Biochemist: The target is a phosphoesterase from Eubacteriales.

Target sequence: MKIGILSDTHLSAGGILPRQVWESLADTEIILHAGDILTEDLLRDLALIAPVYAVLGNCDRNIEGLPSKRVLCCGKFKIGLTHGHLGAGKDTPDRAYHLFDGDQVDIIVFGHSHIPYQEVRNGVILFNPGSPTQKRGQEYYSIGILTINEEAENKEKAIRMNHIFFGRG

Starting minibinder: QLVERLKSYGKIRKYLEEIANIEEGREALKEIDEAYERGDISKAIGILIAVFFAYVVYPNPEDPETEELRRELEEAIKELKREAKQ

The two are predicted to dock like this:
């Protein structure tokens, strides 16, 4: 199972993802968007490839029907999806982590900081894909790819999360 | 010859002709057919979306004609995904 992960695309009307993003997502079965989308057109356009699950970011004002938090089941694993702007933690990873305290998730996907990030905390994988369009202080733009091998012996071997880094194309 | 088959869609046909007048567009259309011929249907889909969005949809964000193009692209991609599953 291959899952595409985006966040913080910040595309206004008429904006488009770089070609490398479309090519990298083209064989995914599910696409997750961790918020700061800005226009519904992006979600519709991503849905040409695969089912899209998204949450609201702090800059999203006009996208109806999206929650601030999701828990998704993918194979045997639970994925928490949030933007990372909610909660009382001192930084974005802490806020995202504690938002799912009662949900027993295996993976937390978040955004907000535009910083590609991966950490394991108490057996939970924290993942921020970065941004494919607004790298800010980062050297590269990025997205995330999650691969789940349900035939694997354990969670560590079943779950592979990677960033795809690219320059302005 | 996926690009030729796609011309059965009216809006896709129109914009394929416009894309083919651009050097980078011609190169992308060739890449689509090459990916399709080697069985890499997912790559063909990815390039197809990217080229139509870059050269048609993005430059004309409020043109109602691009809504019909999006509908045709959706139908074409559904057929390609069914083909990739066989």
């Amino acid at each position: 199972m291959k899952i595409g992960i985006l966040s913080d695309t910040h595309l206004s009307a008429g904006g488009i993802l770089p070609r490398q993003v479309w090519e990298s997502l083209a064989d995914t079965e599910i696409i997750l968007h961790a918020g700061d989308i800005l226009t519904e057109d992006l979600l519709r356009d991503l849905a040409l490839i695969a089912p899209v699950y998204a949450v609201l970011g702090n800059c999203d004002r006009n996208i109806e029907g999206l929650p601030s938090k999701r828990v998704l089941c993918c194979g045997k694993f639970k994925i928490g999806l949030t933007h990372g702007h909610l909660g009382a933690g001192k930084d974005t990873p802490d806020r995202a982590y504690h938002l799912f305290d009662g949900d027993q998730v295996d993976i937390i996907v978040f955004g907000h900081s535009h910083i590609p990030y991966q950490e394991v905390r108490n057996g939970v994988i924290l993942f921020n894909p970065g941004s494919p369009t607004q790298k800010r202080g980062q050297e590269y733009y990025s997205i995330g790819i999650l691969t789940i091998n349900e035939e694997a012996e354990n969670k560590e071997k079943a779950i592979r999360m990677n960033h795809i880094f690219f320059g302005r194309g | 010859q996926l690009v030729e088959r796609l011309k059965s869609y009216g809006k896709i046909r129109k914009y394929l002709e416009e894309i083919a007048n651009i050097e980078e567009g011609r190169e992308a259309l060739k890449e689509i057919d090459e990916a399709y011929e080697r069985g890499d249907i997912s790559k063909a889909i990815g390039i197809l979306i990217a080229v139509f969005f870059a050269y048609v949809v993005y430059p004309n964000p409020e043109d109602p004609e691009t809504e019909e193009l999006r509908r045709e692209l959706e139908e074409a991609i559904k057929e390609l995904k069914r083909e990739a599953k066989q």

Structural biologist: All the structures and outcomes here are computed predictions, not laboratory measurements.

Biochemist: Take Y58F+K81E. Binder Tyr58 lies against target Gly14, Gly15 and Ile16, while binder Lys81 hydrogen-bonds to the target backbone at Leu48 and Ile49. What happens?

Structural biologist: The mutant is inferior by the score, so the starting design remains the parent sequence. Phe58 keeps the loop contacts, but Glu81 loses both hydrogen bonds. That is the likelier cost, since a carboxylate cannot donate to backbone carbonyls.

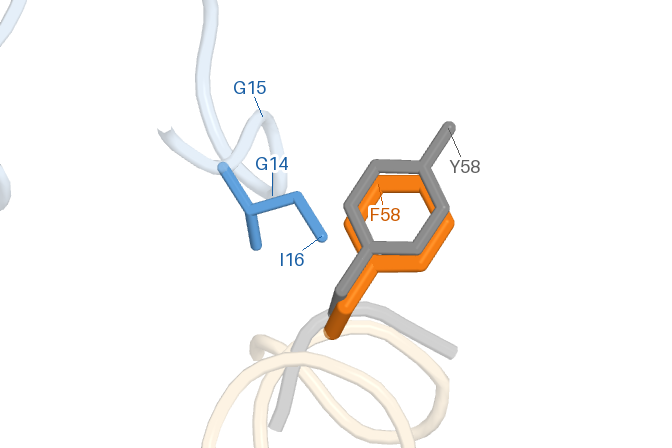
Y58F, with the old side chain gray, the new one orange, and target Gly14, Gly15 and Ile16 blue. In every panel, a dashed line is a polar contact in that particular model; the text goes by what most predictions agree on, which may be fewer bonds.

Biochemist: And E31Q+R70L? Binder Glu31 forms a salt bridge with target Arg19, and binder Arg70 with target Asp45, close to the target's like-charged Arg44.

Structural biologist: The score is about level, and neither mutation is kept. Gln31 hydrogen-bonds to Arg19, and Leu70 rests against target Arg44 and Leu48. These contacts may offset the lost salt bridges.

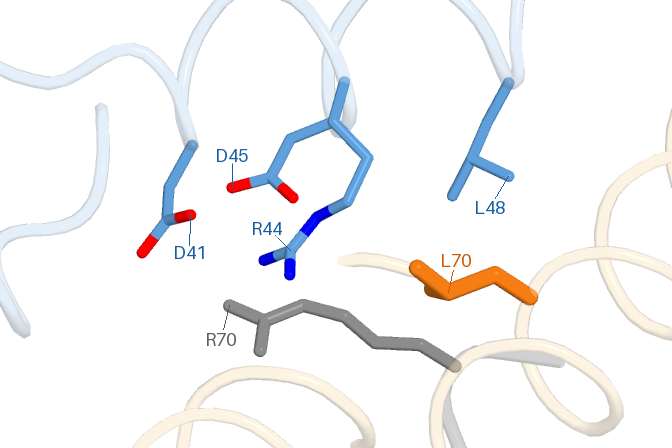
R70L beside target Asp41, Arg44, Asp45 and Leu48.

Biochemist: What about E31N+P61G, changing that same partner of Arg19 along with a proline that grazes target Gly14?

Structural biologist: By the score it is inferior. Neither new residue holds a target contact. Asparagine may be too short to reach Arg19, and glycine may loosen the binder's loop.

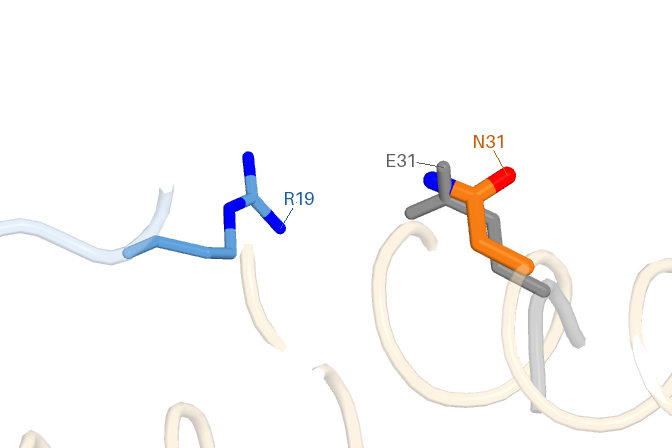
E31N with target Arg19.

Biochemist: In A54R+E74Q, binder Ala54 starts without a stable contact, and Glu74 leans on target Leu48.

Structural biologist: This mutant is superior by the score and becomes the parent sequence. Gln74 stays against Leu48 and hydrogen-bonds to the backbone of target Ala47, while Arg54 only brushes target Ile16. Elsewhere, binder Lys43, Ile45 and Tyr58 gain contacts with target Glu23, Ala26 and Asp45, respectively. Removing a charge beside Leu48 may help, though neither mutation is tested alone.

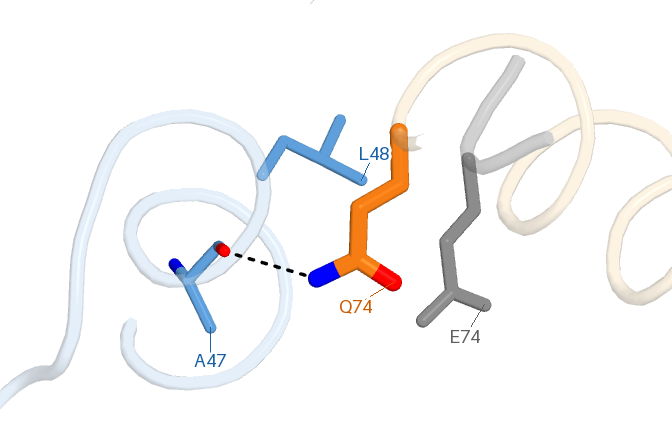
E74Q beside target Ala47 and Leu48.

Biochemist: How does T66I fare? Binder Thr66 has no lasting contact with the target.

Structural biologist: It roughly ties with the parent sequence and is left behind. Ile66 makes no lasting contact either, which probably explains the tie.

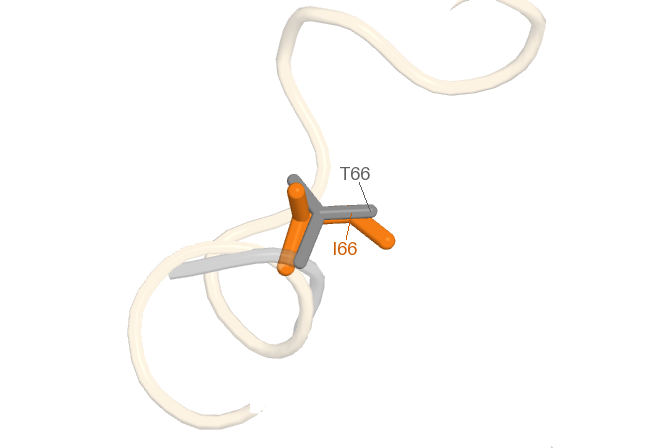
T66I, with no target residue near enough to draw.

Biochemist: And F53L+E62G? Binder Phe53 touches target Trp22, Asp45 and Leu48, while Glu62, in a binder loop, has no regular partner.

Structural biologist: It is far superior by the score, and both mutations carry forward. Leu53 meets target Ile16, Trp22 and Asp45, and binder Ile49 and Ile77 settle against target Leu48. The smaller leucine may let the helices seat better. Gly62 stays unengaged, but its contribution cannot be separated.

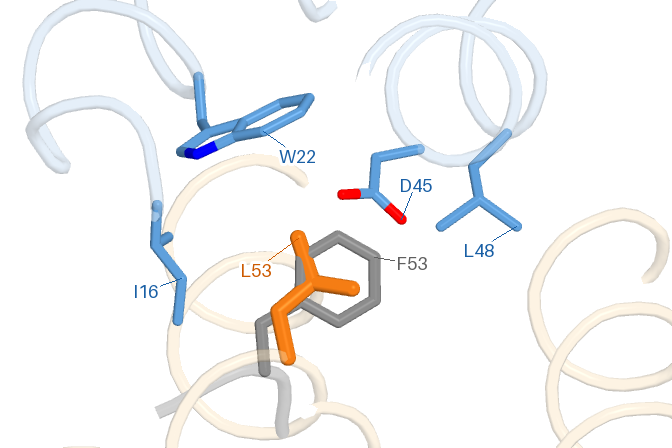
F53L among target Ile16, Trp22, Asp45 and Leu48.

Biochemist: I49V+L53K changes that leucine and binder Ile49, which contacts Trp22, Leu48 and Ile49 of the target.

Structural biologist: The score places it far inferior to the parent sequence. No reliable binding arrangement is predicted, so there are no contacts to interpret. Burying lysine's charge among hydrophobic residues is a plausible cause, perhaps compounded by the shorter valine.

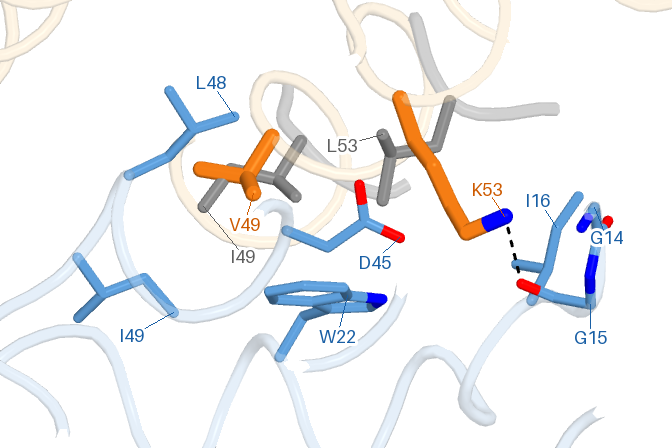
I49V+L53K with target residues including Ile16, Trp22, Asp45 and Leu48.

Biochemist: What of I49V+K81R? Binder Lys81 now hydrogen-bonds to the target backbone at Thr28 and Ile49.

Structural biologist: That pair is inferior by the score. Arg81 preserves those bonds, but Val49 retains only target Trp22, and binder Leu53 loses target Ile16. This suggests isoleucine's extra carbon matters.

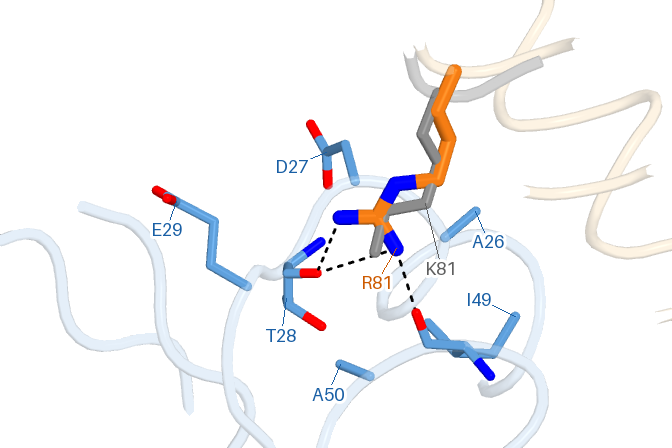
K81R near target Thr28, Ile49 and their neighbours.

Biochemist: Consider G46E+Q74N. Binder Gly46 skims target Trp22, Glu23 and Ala26, and Gln74 engages target Ala47 and Leu48.

Structural biologist: The result is inferior by the score. Glu46 forms a salt bridge with target Arg19 but sits near the like-charged Glu23, and binder Glu31 and Ile47 lose Arg19. Asn74 trades packing against Leu48 for another backbone hydrogen bond. The new polar contacts seem not to repay what they displace.

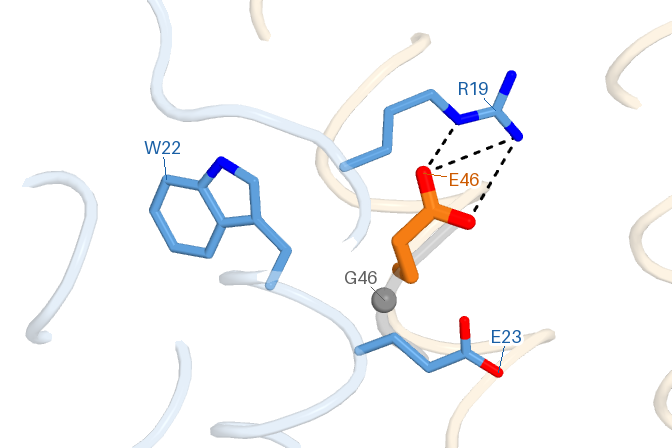
G46E beside target Arg19, Trp22 and Glu23.

Biochemist: And K43R+Q74I, changing that glutamine and the lysine resting against target Glu23?

Structural biologist: The score hardly moves, so the parent sequence stands. Arg43 pairs with Glu23 but approaches the positive target Arg19, effects that may cancel. Ile74 keeps the Leu48 contact without the hydrogen bond.

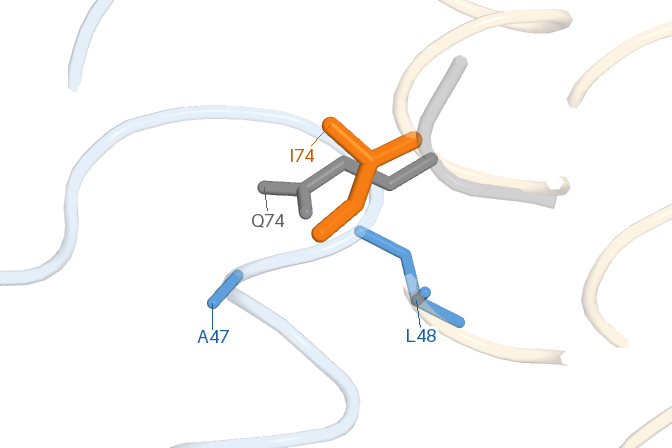
Q74I beside target Ala47 and Leu48.

Biochemist: What does A50T do? Binder Ala50 only just reaches target Arg19 and Trp22.

Structural biologist: It is superior by the score and joins the parent sequence. Thr50 sits firmly against both, probably filling space that alanine leaves empty. Other contacts adjust: binder Leu53 leaves Trp22, and binder Tyr58 gains target Asp41 while losing some packing elsewhere.

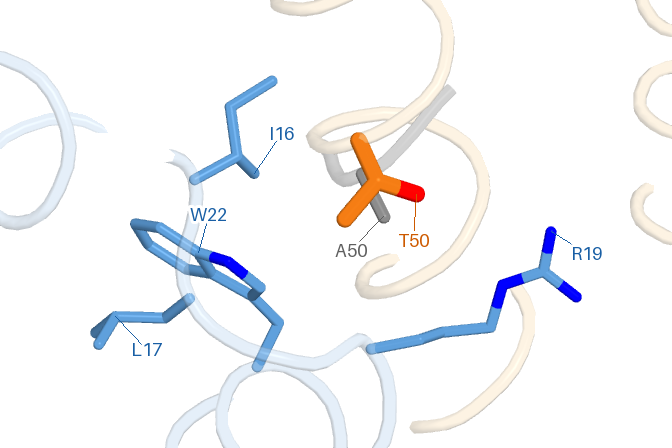
A50T among target Ile16, Leu17, Arg19 and Trp22.

Biochemist: Y58D replaces a tyrosine that now touches target Gly14, Ile16 and Asp41 and hydrogen-bonds to target Asp45.

Structural biologist: By the score, this mutant is inferior. Asp58 sustains none of those contacts. It presumably lacks the ring's reach, and its charge is ill suited to the nearby target aspartates.

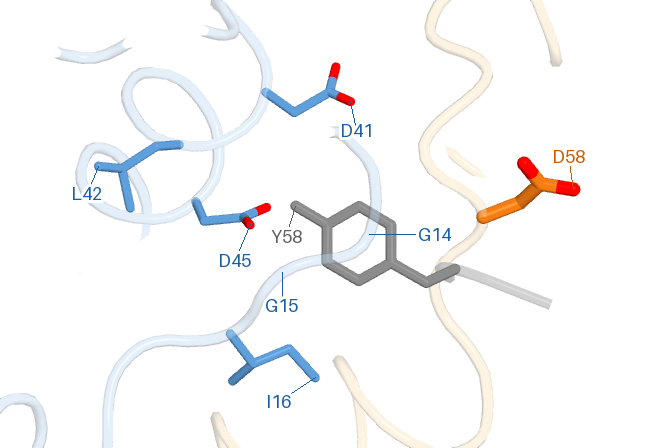
Y58D with target residues including Gly14, Ile16, Asp41 and Asp45.

Biochemist: How about E67R? Binder Glu67 has a salt bridge to target Arg44.

Structural biologist: It is comparable by the score and is not adopted. Arg67 finds no stable partner, so that bridge appears dispensable.

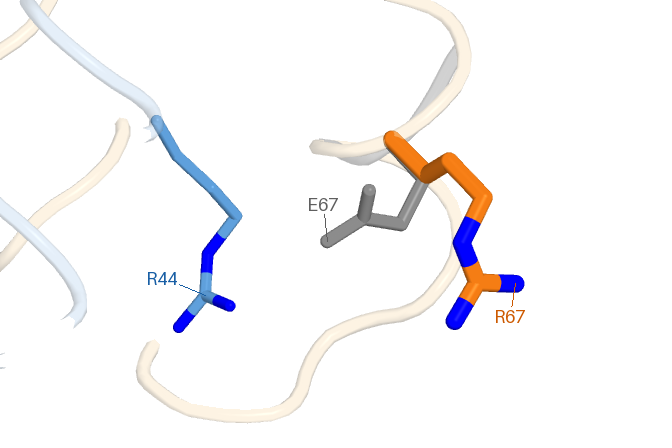
E67R with target Arg44.

Biochemist: In K43V+T50V, the lysine touches target Glu23, and the threonine target Arg19 and Trp22.

Structural biologist: It scores about even with the parent sequence, which stays. Both valines preserve those contacts. Valine resembles threonine in shape, suggesting that position 50 needs bulk more than a hydroxyl.

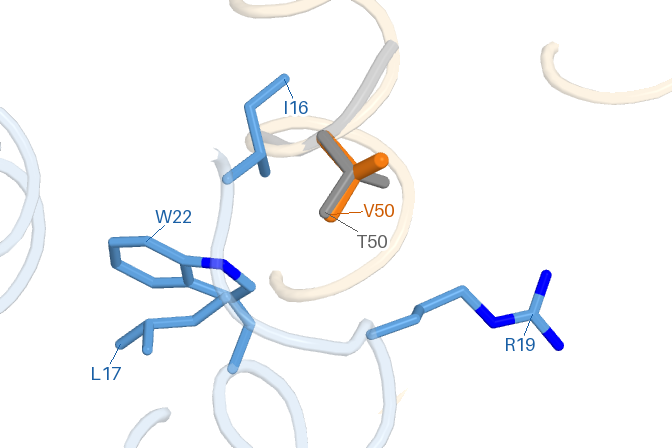
T50V among target Ile16, Leu17, Arg19 and Trp22.

Biochemist: And G46D+L53F? Binder Gly46 lightly contacts target Arg19, Trp22 and Glu23, while Leu53 lies against target Ile16 and Asp45.

Structural biologist: This one is far inferior by the score, and the binder cannot be placed with confidence. Aspartate may crowd the surface and repel Glu23, while phenylalanine may fit less well than leucine. Earlier designs do dock with Phe53, so the ring alone may not explain it.

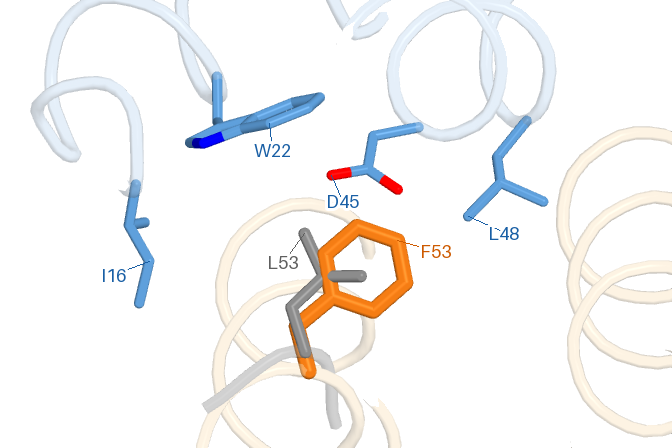
L53F with target Ile16, Trp22, Asp45 and Leu48.

Biochemist: Q74N+I77N changes two binder residues lying against target Leu48, the glutamine also bonding to target Ala47.

Structural biologist: It comes out inferior by the score. Both asparagines hydrogen-bond to the target backbone but give up packing against Leu48. Covering that leucine apparently matters more.

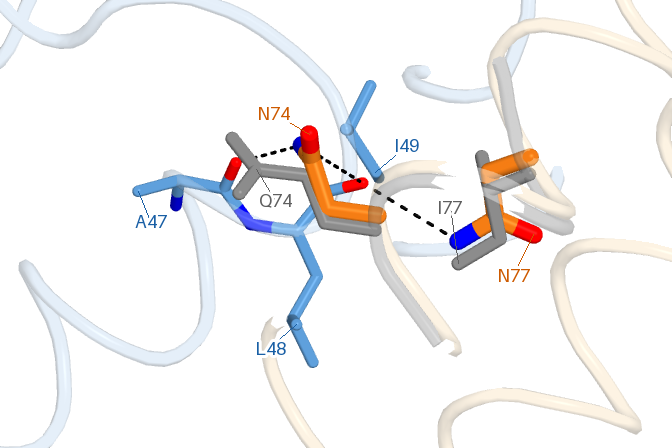
Q74N+I77N beside target Ala47, Leu48 and Ile49.

Biochemist: What about Q74L alone, at that same glutamine?

Structural biologist: The score is essentially unchanged, and the parent sequence keeps Gln74. Leu74 contacts Leu48 without bonding to Ala47, so a hydrophobic contact seems sufficient here.

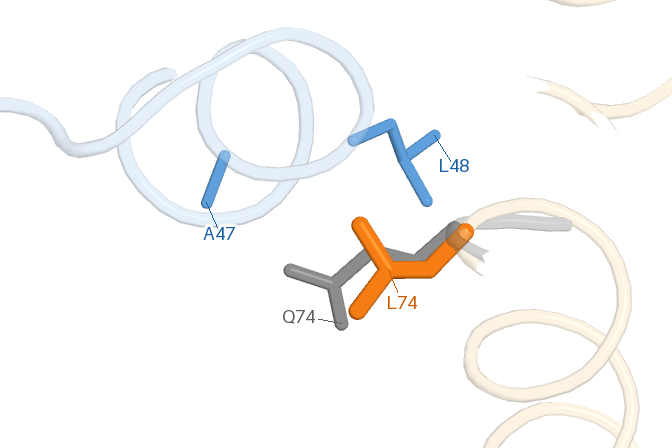
Q74L beside target Ala47 and Leu48.

Biochemist: And L73K+I77R? Binder Leu73 grazes target Leu48, and Ile77 sits against it.

Structural biologist: The mutant is far inferior by the score. The binder shifts, and neither new residue holds a target contact. Binder Ile49, Thr50 and Glu67 lose target Leu48, Trp22 and Arg44, respectively. The two charges probably disrupt the hydrophobic cluster that positions the helices.

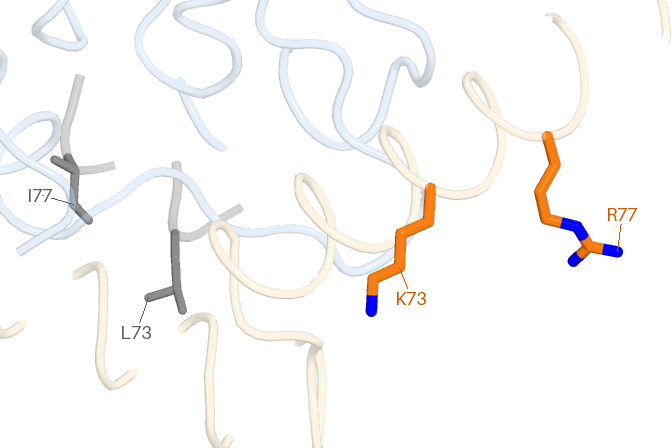
L73K+I77R, with the old binder overlaid on the new pose and no target residue near enough to draw.

Biochemist: Which design is best overall?

Structural biologist: The one carrying A50T+F53L+A54R+E62G+E74Q. It is far superior to the start by the score, and its interface is confidently predicted.

Final sequence: QLVERLKSYGKIRKYLEEIANIEEGREALKEIDEAYERGDISKAIGILITVFLRYVVYPNPGDPETEELRRELQEAIKELKREAKQ

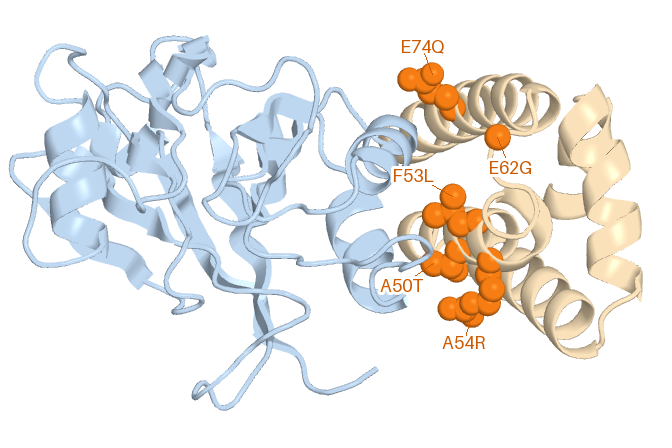
The final complex, with the target pale blue, the binder pale orange and side chains that differ from the start as orange spheres.

Biochemist: So what does this target want from a binder?

Structural biologist: The predictions favor closely fitted hydrophobic cover for target Ile16, Trp22 and Leu48. On the binder, that means isoleucine at 49 and 77, leucine at 53, and a small branched residue, threonine or valine, at 50. Position 58 suits an aromatic ring reaching the target's glycine loop, and 74 accepts glutamine, leucine or isoleucine against Leu48.

Around that patch, they favor a donor such as lysine at binder position 81 for the target backbone, and glutamate or glutamine at 31 for target Arg19. The salt bridges from binder positions 67 and 70 look replaceable.

They disfavor aspartate at 58 and, on the evidence of paired mutations, acids at 46 or 81, positive charges at 53, 73 or 77, and shorter side chains that uncover target Leu48, even when these add hydrogen bonds.